A lone aspartate sits on a helix among the aromatic rings of our site, on a polyketide cyclase from Alphaproteobacteria. The binder facing it is a nanobody of 117 residues.

The target: MTIKLPKAIEAYFEADRTGSPDAIAATFTENGAVKDKGKTHKGREAIHAWMADEAQQYSYTVEPFLITTENGKTQVTAHAAGDFPGSPIDLRFFFVLASDKVADWRSPYDTVS

The starting nanobody: EVQLVESGGGLVQPGGSLRLSCVGSGRFDRVNAVGWYRQAPGQEPEFLARITSSGRTNYADSVKGRFTISRDLAKSTVYLQMDYLKPEDTAVYYCNAEVNRFQPDAWGQGTQVTVSS

Predicted structure:
């Protein structure tokens, strides 16, 4: 399934595919934030550190197949598959964009009970 | 599936020390972080300490300087060294694993620590 993504979100998924913490951090605004598992990682240095702990442990693909935008907030649903526990799964990612960058990114498990 | 088993709890006098162990199984070597929480009866769980896969550590202000988190990768074990224990440290202590961004956290069943004369 091919979907059109805003440039900032497309850049995020391209960077995520490389697994590069530097590339992922660069897709955010200077003061952008990642919200994951009840924790906030604000600024590119913090985002770099967050991704360095994540991406290097698993090999996976993430393929967006649905996008919904409401009130300036964008939800993207993607199929994730790889060597992580519980693979494969469909995940919802939440974005707030500023110009051509991601201002806020919330993981599917930010509010894990 | 990641499973966690805590041990090392018990009764200790004020000012004493304990070392808690969290032994992991499954893909424990591939989790993003392992940490410790505690919960006293009638209270919300309190974050204490975590160590990430890269070895970075974080501590709650309430325990900084008294508690130390460390790991032994060969034994699939994370430790919480607790020094200068106070009656206020009495609680059930839980090991927590942040498995990855695609999974909910894993939790152990807890170990009781009682600090009393």
């Amino acid at each position: 399934m091919t979907i059109k993504l805003p440039k900032a979100i497309e850049a995020y998924f391209e960077a995520d595919r490389t697994g590069s913490p530097d590339a992922i951090a660069a897709t955010f605004t200077e003061n952008g934030a990642v919200k994951d598992k009840g924790k906030t990682h604000k600024g590119r240095e913090a985002i770099h550190a967050w991704m360095a702990d994540e991406a290097q442990q698993y090999s996976y693909t993430v393929e967006p197949f649905l996008i919904t935008t409401e009130n300036g907030k964008t939800q993207v649903t993607a199929h994730a598959a790889g060597d992580f526990p519980g693979s494969p799964i469909d995940l919802r990612f939440f974005f707030v964009l500023a110009s051509d960058k991601v201002a806020d990114w919330r993981s599917p498990y930010d509010t894990v009970s | 599936e990641v499973q966690l088993v805590e041990s090392g709890g018990g009764l200790v006098q004020p000012g004493g020390s304990l070392r808690l162990s969290c032994v992991g199984s499954g893909r424990f070597d591939r989790v993003n972080a392992v940490g410790w929480y505690r919960q006293a009866p009638g209270q919300e769980p309190e974050f204490l300490a975590r160590i990430t896969s890269s070895g970075r550590t974080n501590y709650a202000d309430s325990v900084k300087g008294r508690f130390t988190i460390s790991r032994d990768l060969a034994k699939s074990t994370v430790y919480l060294q607790m020094d200068y224990l106070k009656p206020e440290d009495t609680a059930v202590y839980y090991c927590n694993a942040e498995v990855n961004r695609f999974q909910p956290d894993a939790w152990g069943q807890g170990t009781q620590v009682t600090v009393s004369s």

That aspartate is the target's D16. Numbering runs sequentially along each chain, not by an antibody scheme. Mutations are always in the nanobody, and the partners they touch are the target's. Every structure and effect here comes from computer prediction, and none from measurement. Each round is compared with the parent sequence, the best design so far.

Problem. In CDR1, R27 hydrogen-bonds to the D83 backbone and N32 to E54 and Q57. In CDR3, R101 forms a salt bridge with D16 and hydrogen bonds with Y12, Y60 and E54. What do R27M, N32Y and R101N do together?

Solution. The modelled interface deteriorates sharply, leaving no reliable pose. Losing two positive charges beside acidic residues may be the cause, but the three effects cannot be separated.

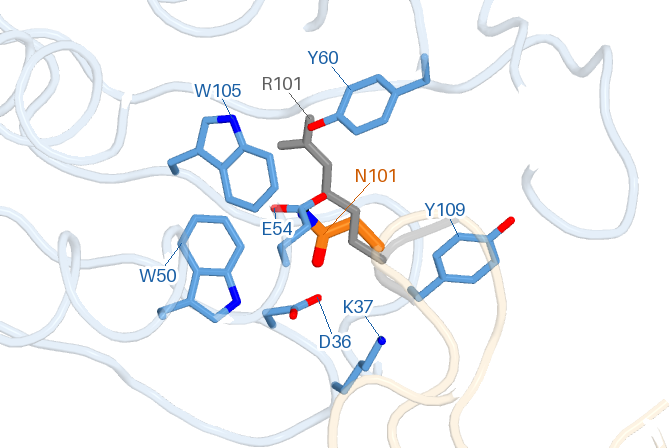
R101N near the target's W50, E54 and Y60, with the old side chain gray, the new one orange and target residues blue. In every panel, a dashed line is a polar contact in that particular model; the text counts only contacts that most of the models share.

Problem. The binder's R30 pairs with D83, hydrogen-bonds to Q57 and Y58, and rests on Y58. What if R30Y accompanies R27N and R101N?

Solution. This variant ranks far lower and cannot be placed with confidence. Both salt bridges, to D83 and D16, need a charge that the replacements lack.

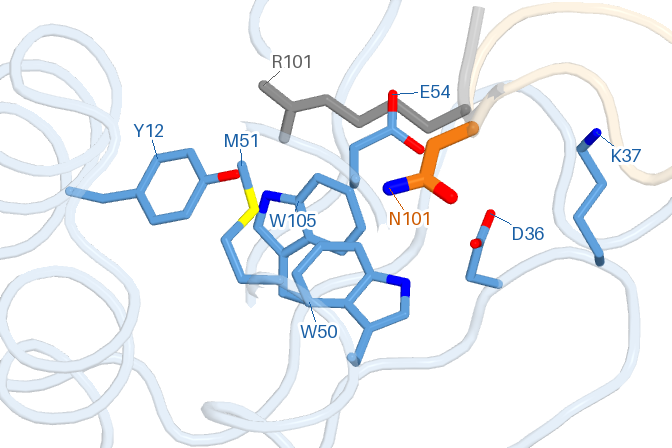
R101N laid onto the earlier design's pose, near the target's Y12, W50 and E54.

Problem. Next to R101, the binder's F102 lies against Y60, V62, F84 and L91. How do R101K and F102Q fare?

Solution. They score far below the parent sequence, with no trustworthy pose. Lysine keeps the charge but offers fewer hydrogen bonds, and glutamine brings a polar group into a greasy pocket. Either could be responsible.

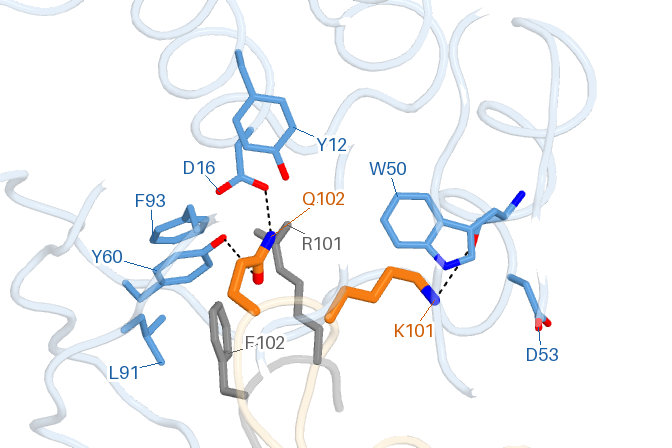
R101K and F102Q with the target's D16, Y60 and L91.

Problem. Q103 of CDR3 touches P85, and its backbone hydrogen-bonds to K37. What follows from Q103Y?

Solution. The modelled interface improves, and Q103Y is carried forward. Tyrosine keeps both contacts and reaches G86, so broader coverage of this loop may help, although the binder's F102 loses a backbone hydrogen bond to Y109.

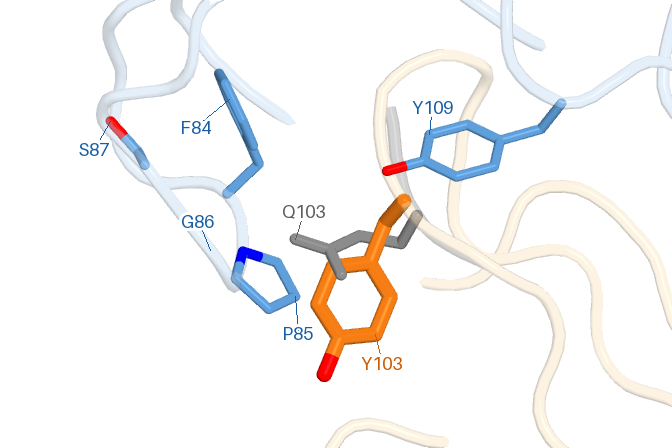
Q103Y beside the target's F84, P85 and G86.

Problem. F102 now contacts Y60, V62, A80, F84, L91 and F93. What does F102M do alone?

Solution. The design ranks far lower. Methionine reaches the same residues except A80, while the binder's R101 loses touch with W105. A flexible chain may fill the pocket less well in this setting, though such modest changes hardly explain the drop.

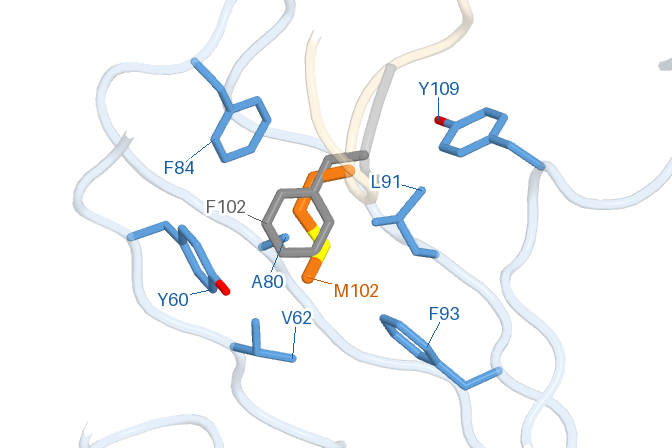
F102M among the target's Y60, A80, F84 and L91.

Problem. R56 of CDR2 leans on A49, the N100 backbone bonds to K37, and Y103 covers P85 and G86. What about R56I, N100F and Y103E?

Solution. The modelled interface deteriorates badly, and no dependable pose emerges. Moving toward negative charge may suit this acidic site poorly, or the new ring may crowd CDR3.

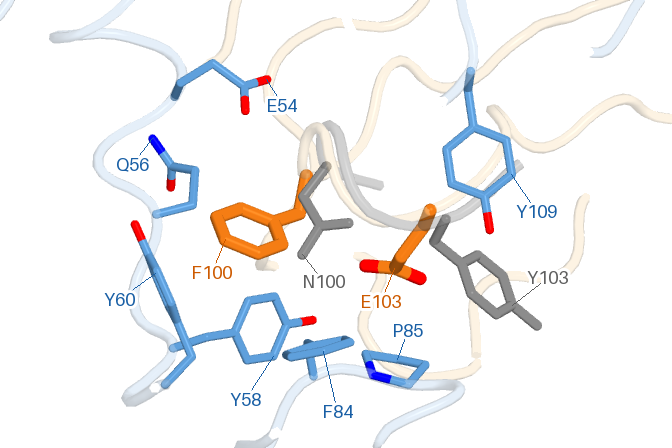
N100F and Y103E near the target's E54, Y58 and P85.

Problem. What happens when Y103S alone takes the ring away from P85 and G86?

Solution. It scores about level, so the parent sequence stays. Serine hydrogen-bonds to the P85 backbone, and the binder's F102 regains its bond to Y109. Polar contacts apparently substitute for the ring's packing.

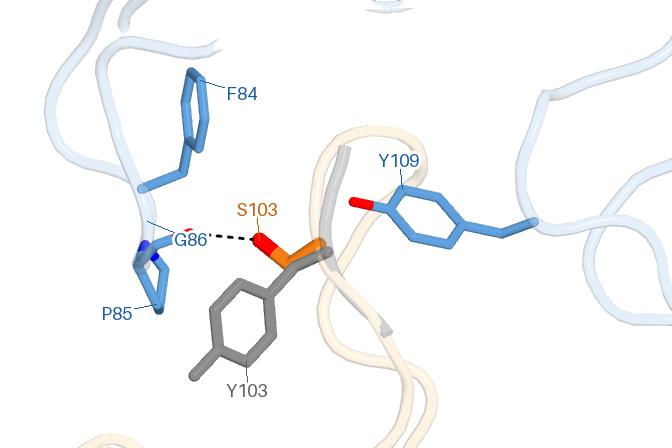
Y103S beside the target's P85, G86 and Y109.

Problem. The binder's S53 hydrogen-bonds to Q56 and Q57, E98 pairs with K39, and R101 bridges D16 and E54. Where do S53G, E98W and R101K leave us?

Solution. Far below the parent sequence, with the pose uncertain. Glycine and tryptophan give up polar side chains, and lysine may again be a poor stand-in for arginine.

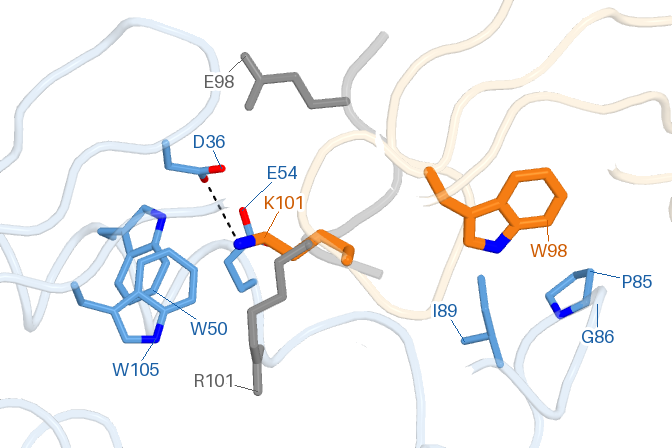
R101K and E98W near the target's D36, W50 and E54.

Problem. N32 bonds to E54, V99 nestles against Y58 and P85, and Y103 covers P85 and G86. What comes of N32L, V99A and Y103Q?

Solution. The variant ranks much lower and has no convincing pose. Leucine cannot hydrogen-bond to E54, alanine offers less surface, and glutamine undoes the earlier gain, so the losses may add up.

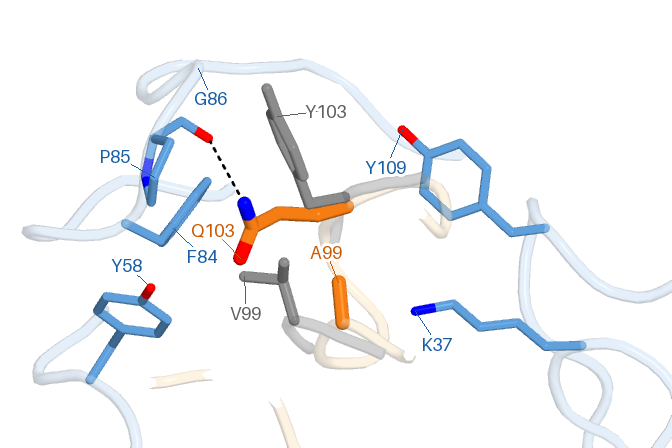
Y103Q and V99A with the target's Y58, P85 and G86.

Problem. How does CDR3 respond to V99F, against Y58 and P85, together with N100A, where the backbone bonds to K37?

Solution. The modelled interface deteriorates steeply, and the placement is unreliable. Valine may be about the right size here, but neither of its replacements is tested alone.

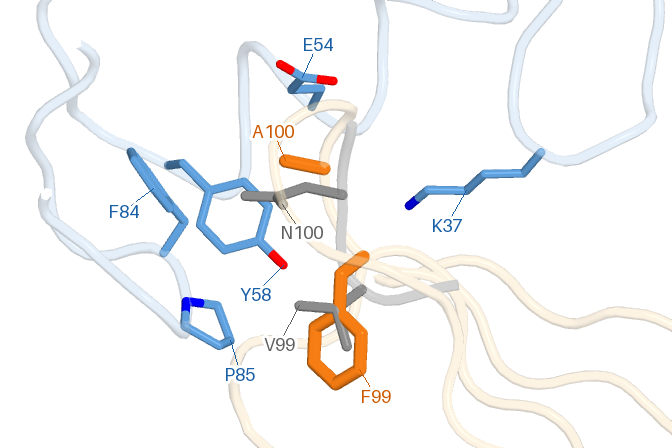
N100A and V99F near the target's K37, Y58 and P85.

Problem. S53 bonds to Q56 and Q57, F102 occupies the hydrophobic pocket, and Y103 lies over P85. What do S53R, F102M and Y103S give in combination?

Solution. They score above the parent sequence, and all three are kept. R53 hydrogen-bonds to the backbone of A52, D53 and E54. M102 sits in the pocket with a backbone bond to Y109, and S103 bonds to P85. Since F102M alone scores far lower and Y103S alone is neutral, the gain presumably comes from the arginine or from the mutations working together.

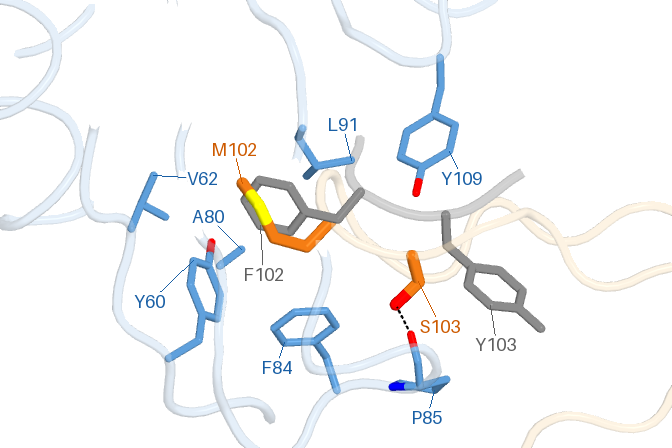
F102M and Y103S with the target's Y60, F84, P85 and Y109.

Problem. The binder's R53 now holds the backbone of A52, D53 and E54. What does R53K change?

Solution. The ranking barely moves, and arginine stays. Lysine lies along D53 and bonds to the E54 backbone, suggesting that either long, positive side chain serves at this helix end.

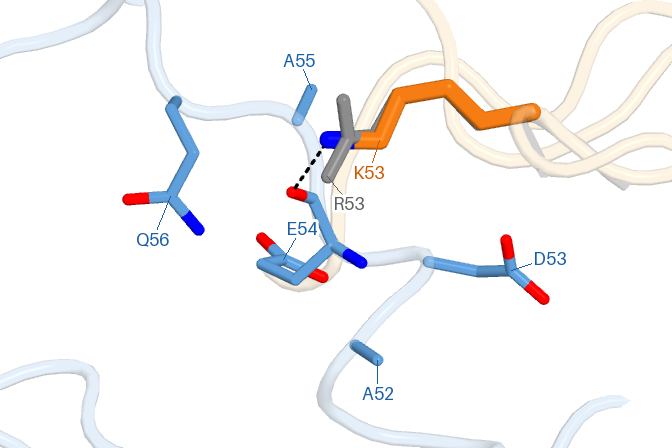
R53K beside the target's A52, D53 and E54.

Problem. E98 touches K37 near the like-charged D36. R101 bonds to Y12, Y60, D16 and E54 and lies against W50 and M51. What is the effect of E98D with R101N?

Solution. The design scores far below its parent sequence. D98 gains a salt bridge to K37, but N101 reaches only E54. Asparagine looks too short for the arginine's network, which is the likelier cause.

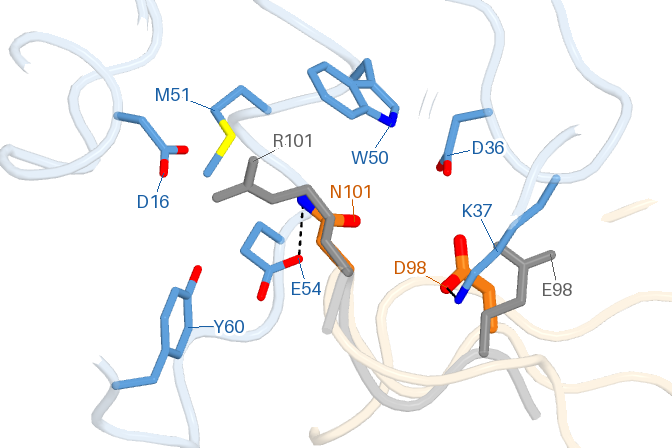
R101N and E98D with the target's D16, K37, E54 and Y60.

Problem. R30 now rests on Q57 and bonds to it through its own backbone. How does R30T compare?

Solution. The modelled interface is essentially unchanged, and the mutation is not kept. Threonine also hydrogen-bonds to Q57, so charge seems dispensable here in this parent sequence.

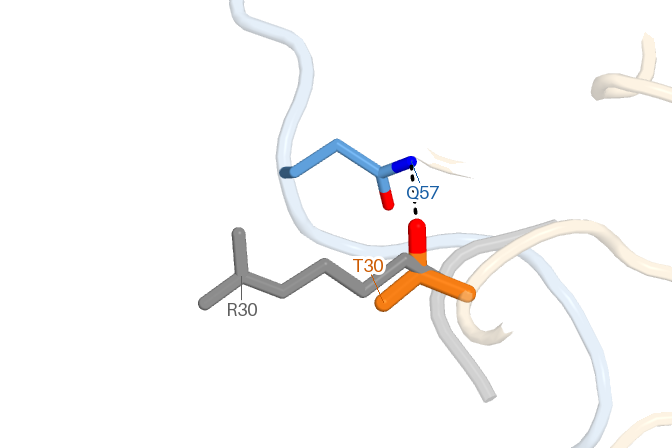
R30T beside the target's Q57.

Problem. R53 holds the backbone from A52 to E54, and R101 bridges D16 and E54. What if we make R53L and R101L?

Solution. The variant ranks far lower, without a credible pose. Leucine side chains can supply neither the hydrogen bonds nor the charge, which probably leaves those partners unsatisfied.

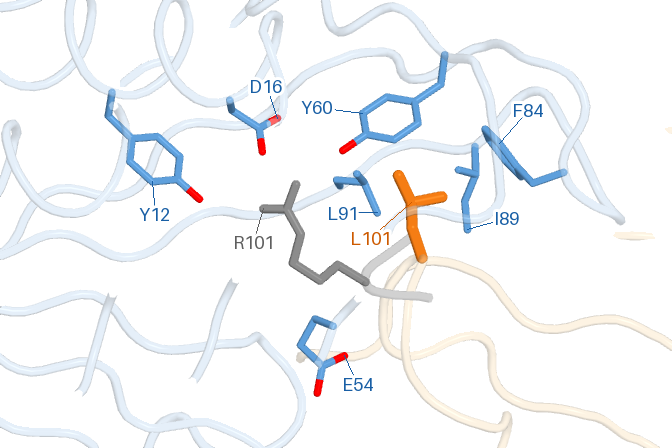
R101L among the target's Y12, D16, E54 and Y60.

Problem. The binder's S54 hydrogen-bonds to D53, and its D105 pairs with K37. What do S54D and D105N bring?

Solution. The modelled interface deteriorates. D54 puts a negative charge beside the target's D53, and N105 trades the salt bridge for a hydrogen bond. Both plausibly contribute.

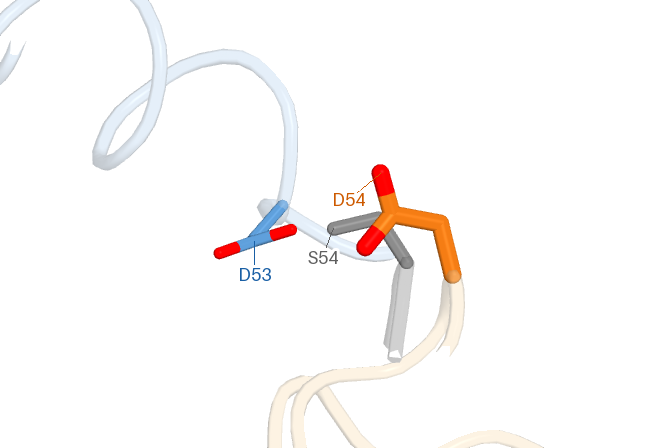
S54D beside the target's D53.

Problem. N32 bonds to E54 and the A55 backbone, while S54 bonds to D53. How do N32R and S54F turn out?

Solution. The pair ranks higher and joins the parent sequence. R32 forms salt bridges with D36 and E54, despite the nearby positive K37, and F54 lies on A52 and D53. Charge pairing and added packing could each help.

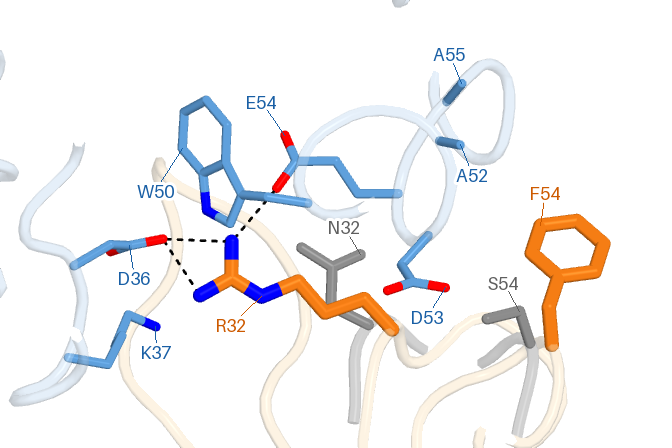
N32R and S54F with the target's D36, A52, D53 and E54.

Problem. R53 bonds to the D53 backbone and touches Q57, and M102 contacts Y60, F84 and L91. What results from R53K with M102H?

Solution. They score far below the parent sequence, and the pose is in doubt. R53K is tolerated in an earlier round, so suspicion falls on the polar histidine in a hydrophobic pocket.

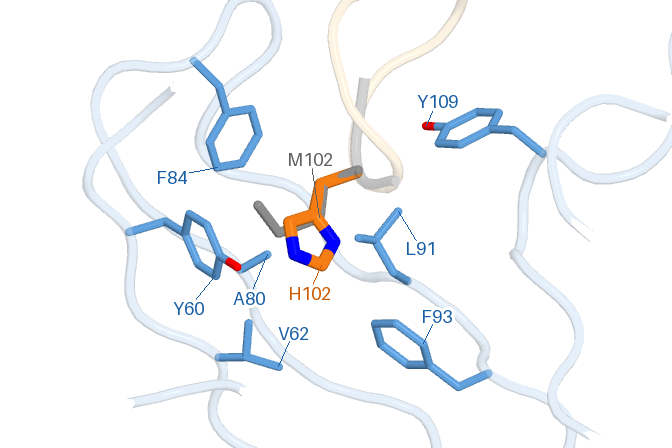
M102H among the target's Y60, F84 and L91.

The best design comes from round 17 and differs from the start by N32R, S53R, S54F, F102M and Q103S. It ranks far higher than the start, with a confidently predicted interface.

Its sequence: EVQLVESGGGLVQPGGSLRLSCVGSGRFDRVRAVGWYRQAPGQEPEFLARITRFGRTNYADSVKGRFTISRDLAKSTVYLQMDYLKPEDTAVYYCNAEVNRMSPDAWGQGTQVTVSS

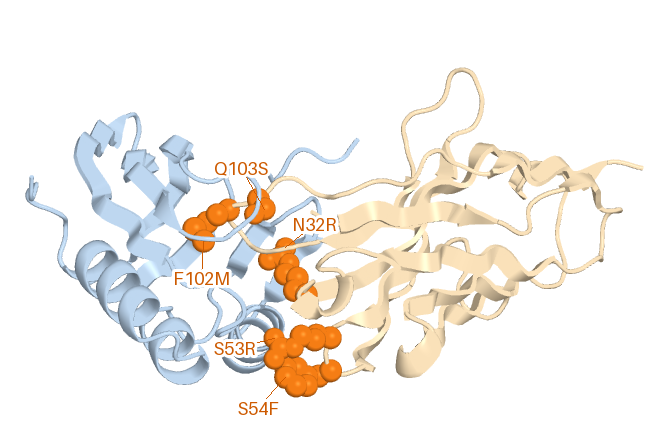
The final complex, with the target pale blue, the nanobody pale orange and side chains that differ from the start as orange spheres.

What, then, does this target want? The predictions favor arginine at binder position 101, reaching D16, E54, Y12 and Y60. Every variant lacking it ranks far lower, though each carries other mutations too. Position 102 calls for a hydrophobic side chain against Y60, F84 and L91: phenylalanine or, with suitable accompanying changes, methionine. At 103, tyrosine or serine can engage P85.

Along the target's acidic stretch, the predictions favor a long, positive residue at binder position 53, and arginine at 32 together with phenylalanine at 54. The best design also keeps V99 against Y58 and P85, with E98 and D105 facing the target's K39 and K37. Position 30 appears more forgiving. The changes to avoid, judging from the combinations tried, are shortening or neutralizing R101, putting polar groups at 102, and placing negative charge beside the target's D53.